Side-chain choices in an antibody against a helix-turn-helix regulator

An aspartate on one of the target's helices stood out at this site, met in the starting model by a tyrosine, a lysine and a serine from an antibody Fv. The target was a helix-turn-helix transcriptional regulator from Eubacteriales, possibly a single domain of it. All structures and outcomes here were computed, not measured.

Target sequence: MKLTPLRKRRVKAGMSEDLVADYLGITKGSLSMIERGHDNLRLEYAAKLSKLYKCTVDDICRDLGVL

Starting antibody: VH: QVQLVQSGAEVKKPGASVKVSCKASGYTFTDHSIHWVRQAPGQGLEWMGYIHPSTGNTKYNEKFKGKATMTSDTSASTAYMELSSLRSDDTAVYYCARLLDPTIISAYWGQGTTVTVSS VL: DIVMTQSPSTLSASVGDRVTITCKASQSVFKRLAWYQQKPGKAPKLLISDASNLQSGVPSRFSGSGSGTEFTLTISSLQPDDFATYFCQQYYNSPVTFGQGTKLEIK

Computed backbone of the complex, before any changes:
Amino acid sequence: MKLTPLRKRRVKAGMSEDLVADYLGITKGSLSMIERGHDNLRLEYAAKLSKLYKCTVDDICRDLGVL
Amino acid sequence: QVQLVQSGAEVKKPGASVKVSCKASGYTFTDHSIHWVRQAPGQGLEWMGYIHPSTGNTKYNEKFKGKATMTSDTSASTAYMELSSLRSDDTAVYYCARLLDPTIISAYWGQGTTVTVSS
Amino acid sequence: DIVMTQSPSTLSASVGDRVTITCKASQSVFKRLAWYQQKPGKAPKLLISDASNLQSGVPSRFSGSGSGTEFTLTISSLQPDDFATYFCQQYYNSPVTFGQGTKLEIK
């Protein structure tokens, strides 16, 4: 089992990949690539994720290694 | 006040198509997906799919792939669903809705559009 | 797909009664469960989100409980306005799915 920091936030929030991907309007595969650090996250999606996971945008950025 | 206003009732013959509209107001249209849900006479609610206006991405229930086509016009804040090759068992009320996700504590439904398919 | 099963399908009750409607999911939906009320010829109205969160404007006699696979909608003292069909809906996984409905009728 390999939980990246961002994926860990989703799992802790009790949300499926489907649920979060649908919320962002992207595919489940794209979300998986973002969570693994293989794709950049658009600022719009970072804002939505911070609300969804009840954290800050800075927290999302730290999870992705950008801060 | 969020509102979803749908186009009026349609009576169609088998083999025809119909396009139902759903005009949104009271919120930023591109912020939320629009879902389509059908309810056949005397039956329950059946999710058909959604369109996310910001990305243009759609997702369809497998049952309705090839039957339904969902589009949107962001300049008009309007979502559309087209049903093709209509059959009598496509007779139903069709709703557009802004459904729940884990961050939204409210859901908003259009008034429904009755599509009747008969000879 | 996550199958949502409601019981009972039809419930006859009198004004003032306490009624309970149950919704079972074929797999865990955590708390991502909603309850709707639907009257003939009208769109569903959201009553409860996240299993237990009462929506604004919904009378306090409505309550929800449960998590995981079993959920309950309770009306503590039935009023004439409450005779309707009730649906549960999960929004944990795609596709979203609805229970088959419970018709609440006047006895």
């Amino acid at each position: 089992m390999k939980l990246t920091p961002l994926r860990k936030r989703r799992v802790k929030a009790g949300m499926s990949e489907d649920l979060v991907a649908d919320y962002l309007g992207i595919t489940k595969g794209s979300l998986s690539m973002i969570e693994r650090g293989h794709d950049n996250l658009r600022l719009e999606y970072a804002a939505k994720l911070s609300k969804l996971y009840k954290c800050t945008v800075d927290d999302i950025c730290r999870d992705l290694g950008v801060l | 006040q969020v509102q979803l206003v749908q186009s009026g009732a349609e009576v169609k013959k088998p083999g025809a198509s119909v396009k139902v509209s759903c005009k949104a107001s009271g919120y930023t249209f591109t912020d939320h997906s629009i879902h389509w849900v059908r309810q056949a006479p005397g039956q329950g609610l059946e999710w058909m799919g959604y369109i996310h206006p910001s990305t243009g991405n759609t997702k369809y229930n497998e049952k309705f792939k090839g039957k339904a086509t969902m589009t949107s016009d962001t300049s008009a804040s309007t979502a559309y669903m087209e049903l093709s090759s209509l059959r009598s068992d496509d007779t139903a009320v069709y709703y557009c809705a802004r459904l729940l996700d884990p961050t939204i504590i409210s859901a908003y439904w259009g008034q429904g559009t009755t599509v009747t398919v008969s000879s | 797909d996550i199958v949502m099963t409601q019981s009972p399908s039809t419930l006859s009750a009198s004004v003032g009664d306490r009624v309970t409607i149950t919704c079972k999911a074929s797999q865990s939906v955590f708390k991502r469960l909603a309850w709707y009320q639907q009257k003939p010829g009208k769109a569903p109205k959201l009553l409860i989100s996240d299993a237990s969160n009462l929506q604004s404007g919904v009378p306090s006699r409505f309550s929800g409980s449960g998590s995981g696979t079993e959920f309950t909608l309770t009306i503590s003292s039935l009023q004439p306005d409450d005779f309707a069909t009730y649906f549960c809906q999960q929004y944990y996984n795609s596709p979203v799915t609805f229970g088959q409905g419970t018709k609440l009728e006047i006895k």

Heavy- and light-chain residues carry the prefixes H: and L:, and target residues have none. Numbering runs sequentially along each chain. Each candidate was built on, and compared with, the best design so far, called the baseline.

1. H:Thr103Ser removed a methyl group from a CDR-H3 residue that rested against Tyr23 and Leu52. After the substitution, the antibody was predicted to bind about as before, and threonine stayed. Serine touched only Tyr23, suggesting that the Leu52 contact from this position mattered little.

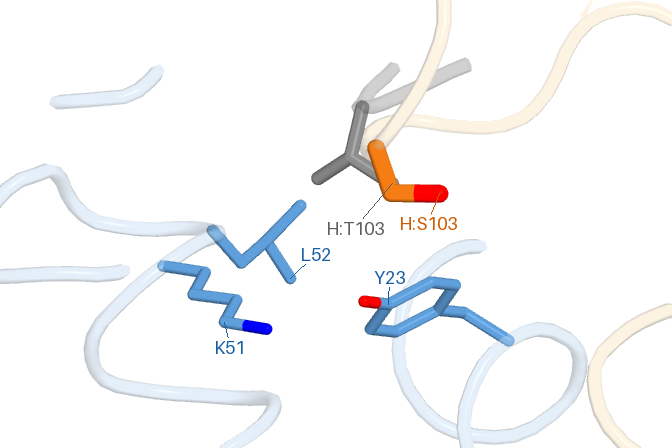
H:Thr103Ser with Tyr23, Lys51 and Leu52, showing the old side chain in gray, the new one in orange and target residues in blue. The close-ups each come from a single predicted structure, whose polar contacts are dashed; a bond that most other predictions lack is treated as absent in the text.

2. H:Asp31Trp put a large aromatic group in CDR-H1, where aspartate had only grazed Lys48. Once it was introduced, the modelled interaction weakened. No reliable pose emerged, so poor accommodation of the bulky ring was only a guess.

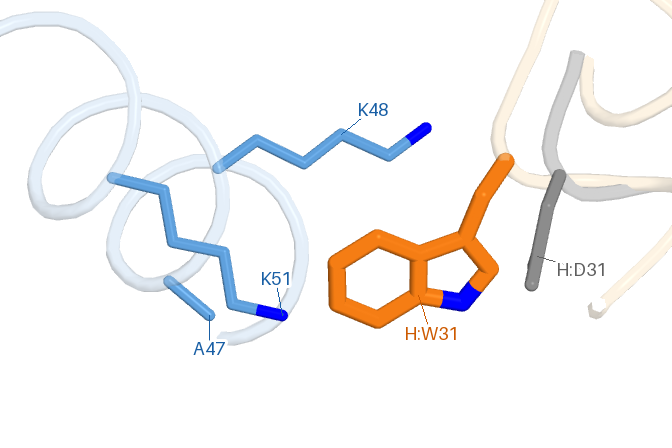
H:Asp31Trp beside Ala47, Lys48 and Lys51.

3. H:Thr55Asn changed a CDR-H2 residue that lay against Gly25 and hydrogen-bonded to its backbone. Against the baseline, this candidate roughly tied on predicted affinity and was not kept. Asparagine preserved the bond without the packing, which was apparently dispensable.

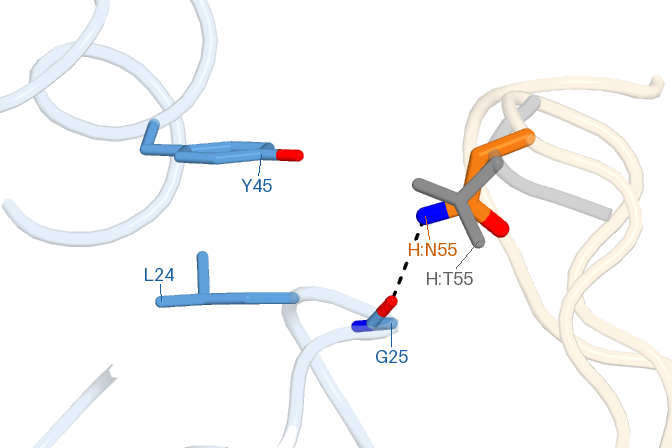
H:Thr55Asn with Leu24, Gly25 and Tyr45.

4. L:Val96Tyr enlarged a CDR-L3 residue that had no consistent contact with the target. The computed outcome was a more stable complex, and this became the baseline. Tyrosine hydrogen-bonded to the Asp18 backbone and to Asp22, and also packed against the latter. Its length probably carried a hydroxyl across a gap that valine could not span. Nearby, L:Ser94 gave up its Asp22 bond and Asp18 packing, while H:Asp31, H:Lys59 and L:Arg32 gained contacts.

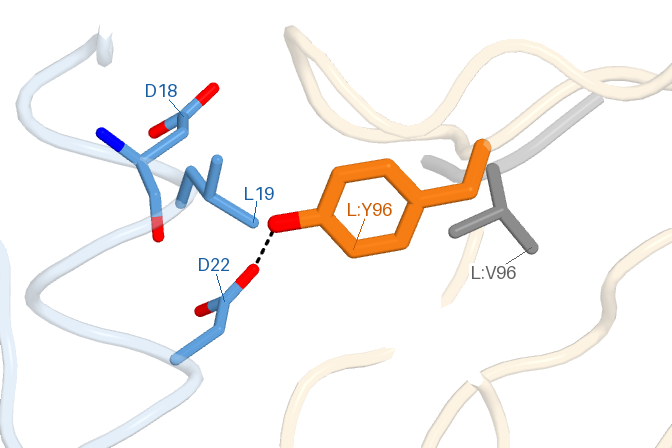
L:Val96Tyr with Asp18, Leu19 and Asp22.

5. L:Ser94Met replaced a CDR-L3 serine that now hydrogen-bonded to Asp18 through both backbone and side chain. This hurt predicted binding badly. The model gave no dependable pose, but methionine lacks the hydroxyl and may have been too large to sit beside Asp18.

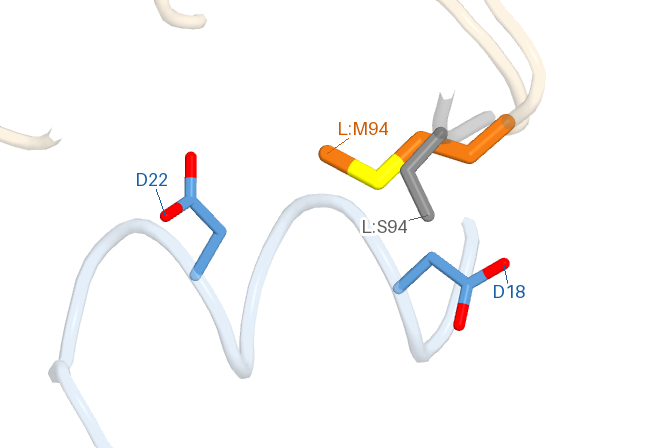
L:Ser94Met with Asp18 and Asp22.

6. L:Ser94Thr altered the same Asp18 partner more gently, keeping a hydroxyl and adding a methyl. The candidate showed a loss in predicted affinity, though a smaller one than with methionine. Its pose was also uncertain. A hydroxyl alone seemed insufficient, perhaps because even one branch crowded the site.

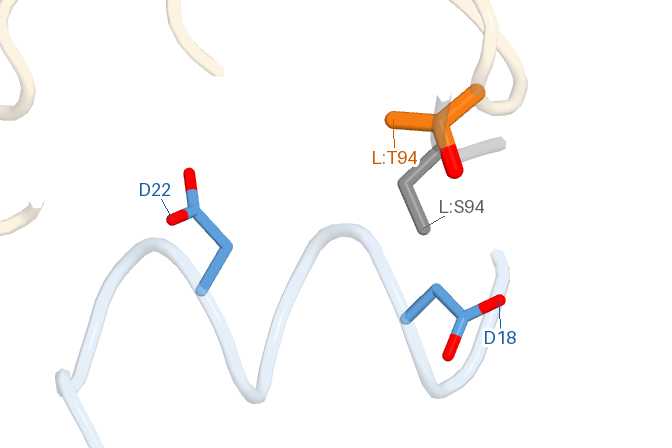
L:Ser94Thr beside Asp18 and Asp22.

7. H:His52Arg placed a long, positive side chain in CDR-H2, where histidine leaned on Gly25. After the substitution, the antibody was expected to bind more loosely. Arginine touched Gly25 and Asp22 and bonded to the Asp22 backbone, but H:Thr55 lost its hold on Gly25 and H:Asp31 its bond to Lys48. Disturbing other contacts may have cost more than arginine added.

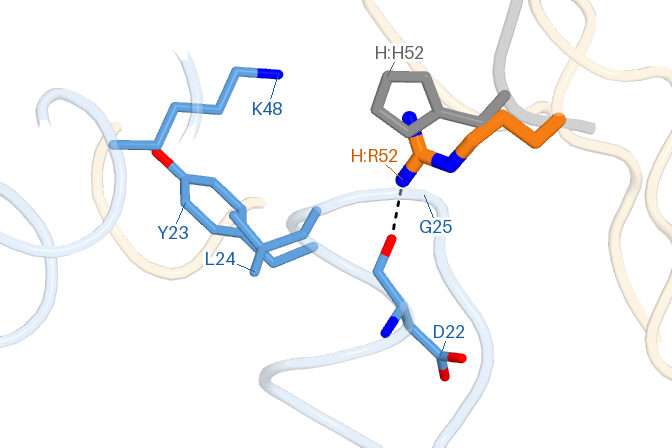
H:His52Arg with the Asp22 to Gly25 stretch and Lys48.

8. L:Tyr96Leu exchanged the tyrosine bonded to Asp18 and Asp22 for a purely hydrophobic residue. With leucine in place, the computed interaction weakened, so tyrosine stayed. Like valine, leucine made no lasting target contact, and the contacts gained elsewhere with tyrosine disappeared. The position appeared to need reach and a polar tip.

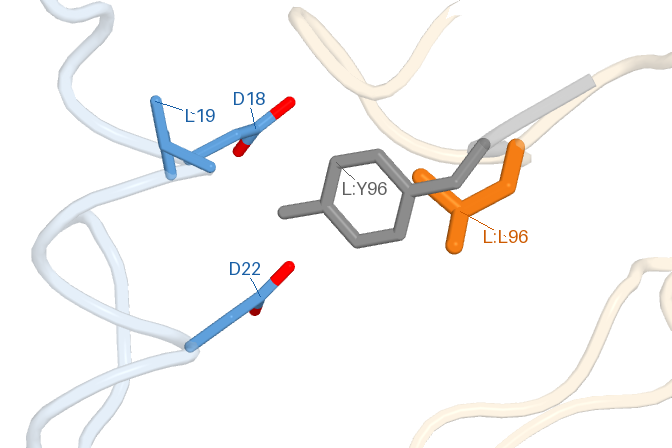
L:Tyr96Leu with Asp18, Leu19 and Asp22.

9. L:Phe30Asn swapped a CDR-L1 ring lying against Gly14 for a small amide. The candidate beat the baseline on predicted affinity and was carried forward. Asparagine lay against the same glycine, so the contacts did not explain the gain. A polar group may simply have suited this loop's backbone better.

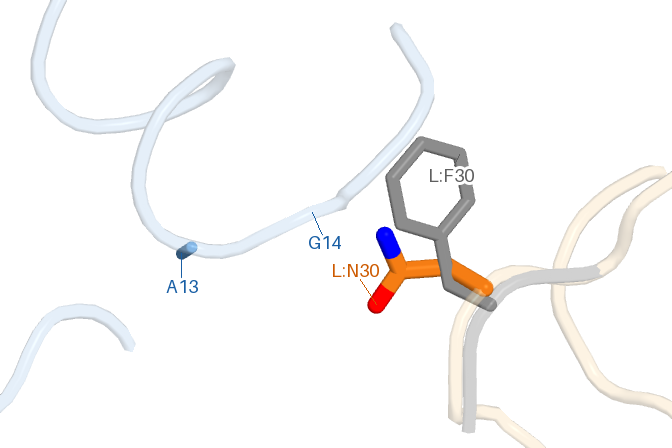
L:Phe30Asn beside Ala13 and Gly14.

10. H:His52Arg was tried on the updated baseline, where histidine touched Gly25 and bonded to the Tyr23 backbone. The modelled outcome was a less stable complex. Arginine again bonded to the Asp22 backbone, while both H:Thr55 and H:Asn57 lost their bonds to Gly25. In both backgrounds, it seemed to unsettle the fit of CDR-H2 around that glycine.

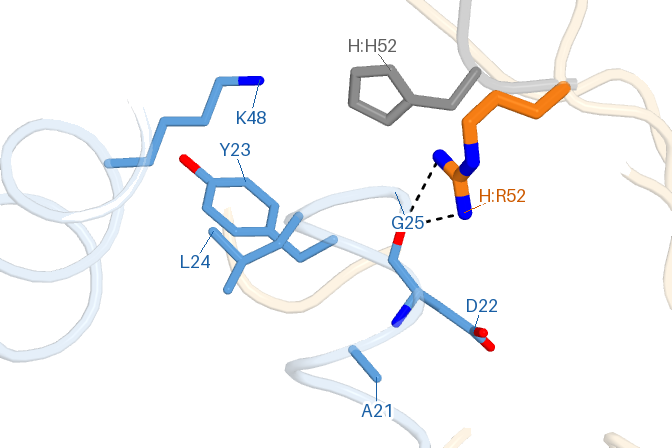
H:His52Arg with the Ala21 to Gly25 stretch and Lys48.

11. H:Pro102Val replaced a CDR-H3 proline nestled against Tyr23 and Leu52. It hurt predicted binding, and proline stayed. Valine kept Leu52 but traded Tyr23 for Met15. The cost may have come from losing contact with the aromatic ring, or from losing proline's restraint on the loop.

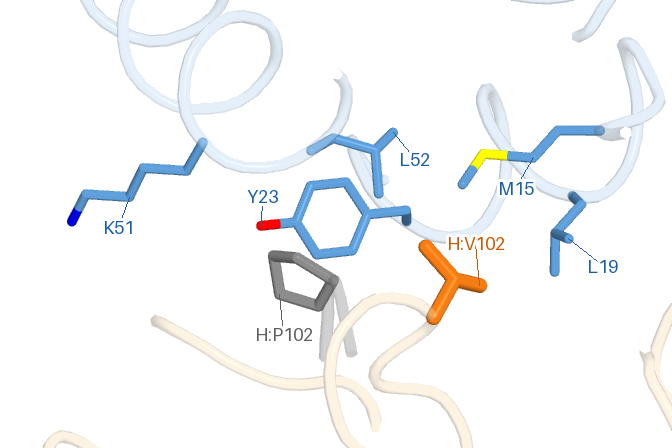
H:Pro102Val among Met15, Leu19, Tyr23, Lys51 and Leu52.

12. L:Ser94Tyr put an aromatic ring in place of the serine that bonded to Asp18. The candidate showed a large loss in predicted affinity and could not be placed with confidence. Methionine, threonine and tyrosine differ chemically but are all larger than serine, making limited space the simplest inference.

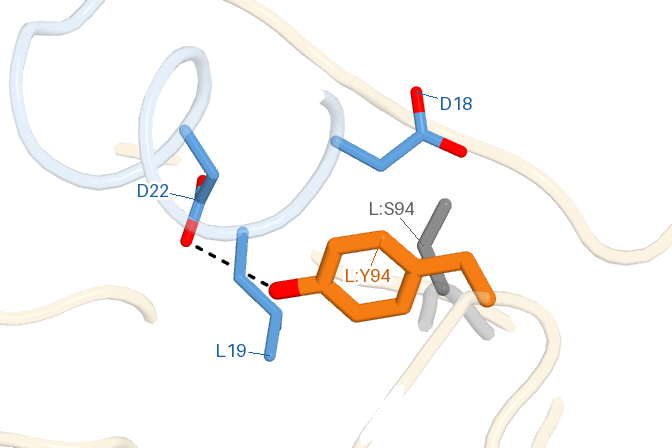
L:Ser94Tyr with Asp18, Leu19 and Asp22.

13. H:Leu99Asn introduced a polar residue in CDR-H3, where leucine had no persistent target contact. After the substitution, the antibody was predicted to bind much more tightly, and this became the baseline. Asparagine itself only brushed Tyr23. However, H:Asp101 gained a salt bridge to Lys51, and H:His52 bonded to the backbones of Asp22 and Gly25. Meanwhile, H:Thr55 let go of Gly25, and L:Ser94 lost its side-chain bond to Asp18. The benefit was probably indirect, perhaps through a change in how CDR-H3 sat.

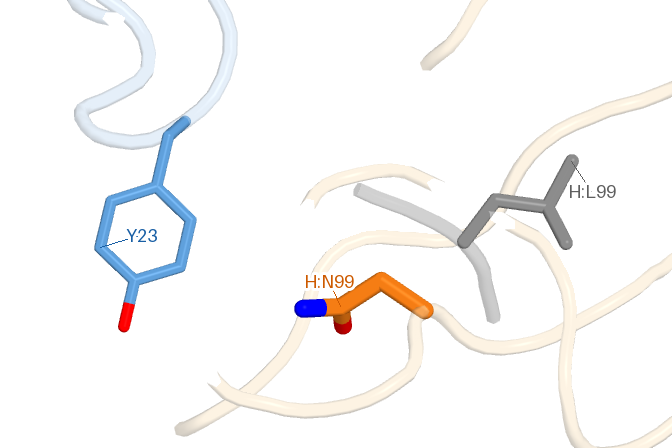
H:Leu99Asn near Tyr23.

14. H:Asn57Gln lengthened a CDR-H2 amide that bonded to the Gly25 backbone. Once it was introduced, the modelled interaction remained about as strong, and asparagine stayed. Glutamine touched Gly25 without that bond, and H:His52 lost its backbone bonds. H:Thr55 regained Gly25 and H:Asp31 bonded to Lys48, which plausibly compensated.

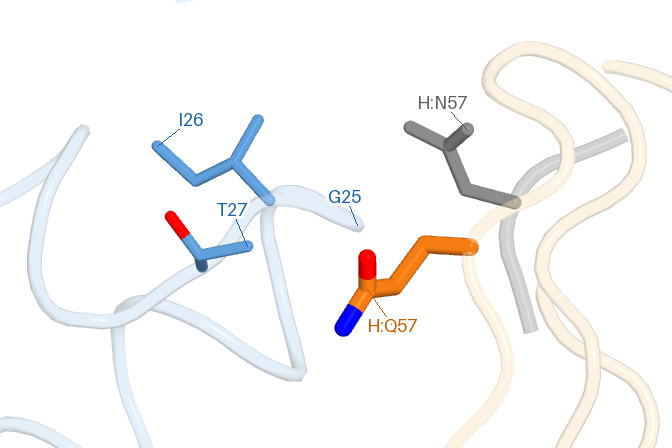
H:Asn57Gln with Gly25, Ile26 and Thr27.

15. H:Asn57Phe replaced the same Gly25 partner with an aromatic side chain. Against the baseline, it lost heavily on predicted affinity. The ring spread over Gly25, Ile26 and Thr27, but neither it nor H:His52 bonded to Gly25, and L:Arg32 lost its Gly14 bond. Unlike with glutamine, H:Thr55 did not step in, suggesting that extra packing could not replace a polar partner for the Gly25 backbone.

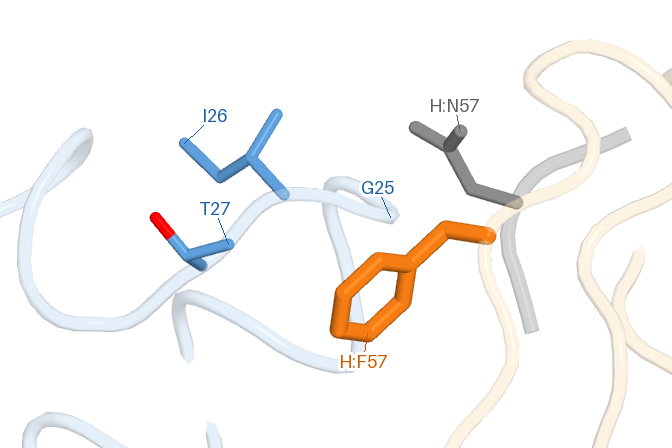
H:Asn57Phe beside Gly25, Ile26 and Thr27.

The best design overall was candidate 13, combining L:Val96Tyr, L:Phe30Asn and H:Leu99Asn. It ranked far above the start in predicted binding, with a confidently modelled interface.

Final antibody: VH: QVQLVQSGAEVKKPGASVKVSCKASGYTFTDHSIHWVRQAPGQGLEWMGYIHPSTGNTKYNEKFKGKATMTSDTSASTAYMELSSLRSDDTAVYYCARNLDPTIISAYWGQGTTVTVSS VL: DIVMTQSPSTLSASVGDRVTITCKASQSVNKRLAWYQQKPGKAPKLLISDASNLQSGVPSRFSGSGSGTEFTLTISSLQPDDFATYFCQQYYNSPYTFGQGTKLEIK

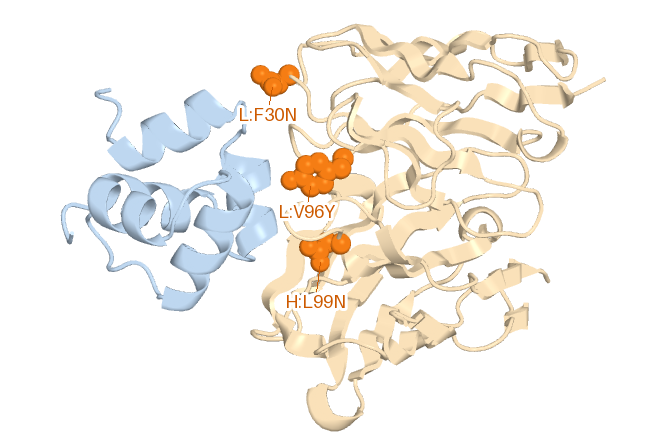
The final complex, with the target in pale blue, the antibody in pale orange and the side chains changed from the start as orange spheres.

The predictions favored a binder that surrounded Asp18 and Asp22 with positive charge and hydrogen-bond donors. H:Lys59 formed salt bridges to both, while H:Tyr50 and L:Tyr96 reached Asp22. Beside Asp18, L:Ser94 did better than every larger replacement. The Gly25 backbone suited compact polar partners, supplied by H:His52 and H:Asn57.

Hydrophobic contact came from H:Ile104 against Leu19 and Tyr23, L:Tyr91 against Leu19, and H:Pro102 against Leu52, next to the salt bridge from H:Asp101 to Lys51. L:Arg32, L:Tyr92 and L:Asn93 held the stretch from Ala13 to Ser16. Of these, only the proline was tested by substitution.

Finally, the predictions preferred small amides, H:Asn99 and L:Asn30, to the hydrophobic residues they replaced. They argued against tryptophan for H:Asp31, arginine for H:His52, phenylalanine for H:Asn57, valine for H:Pro102, an aliphatic residue for L:Tyr96, and added bulk at L:Ser94.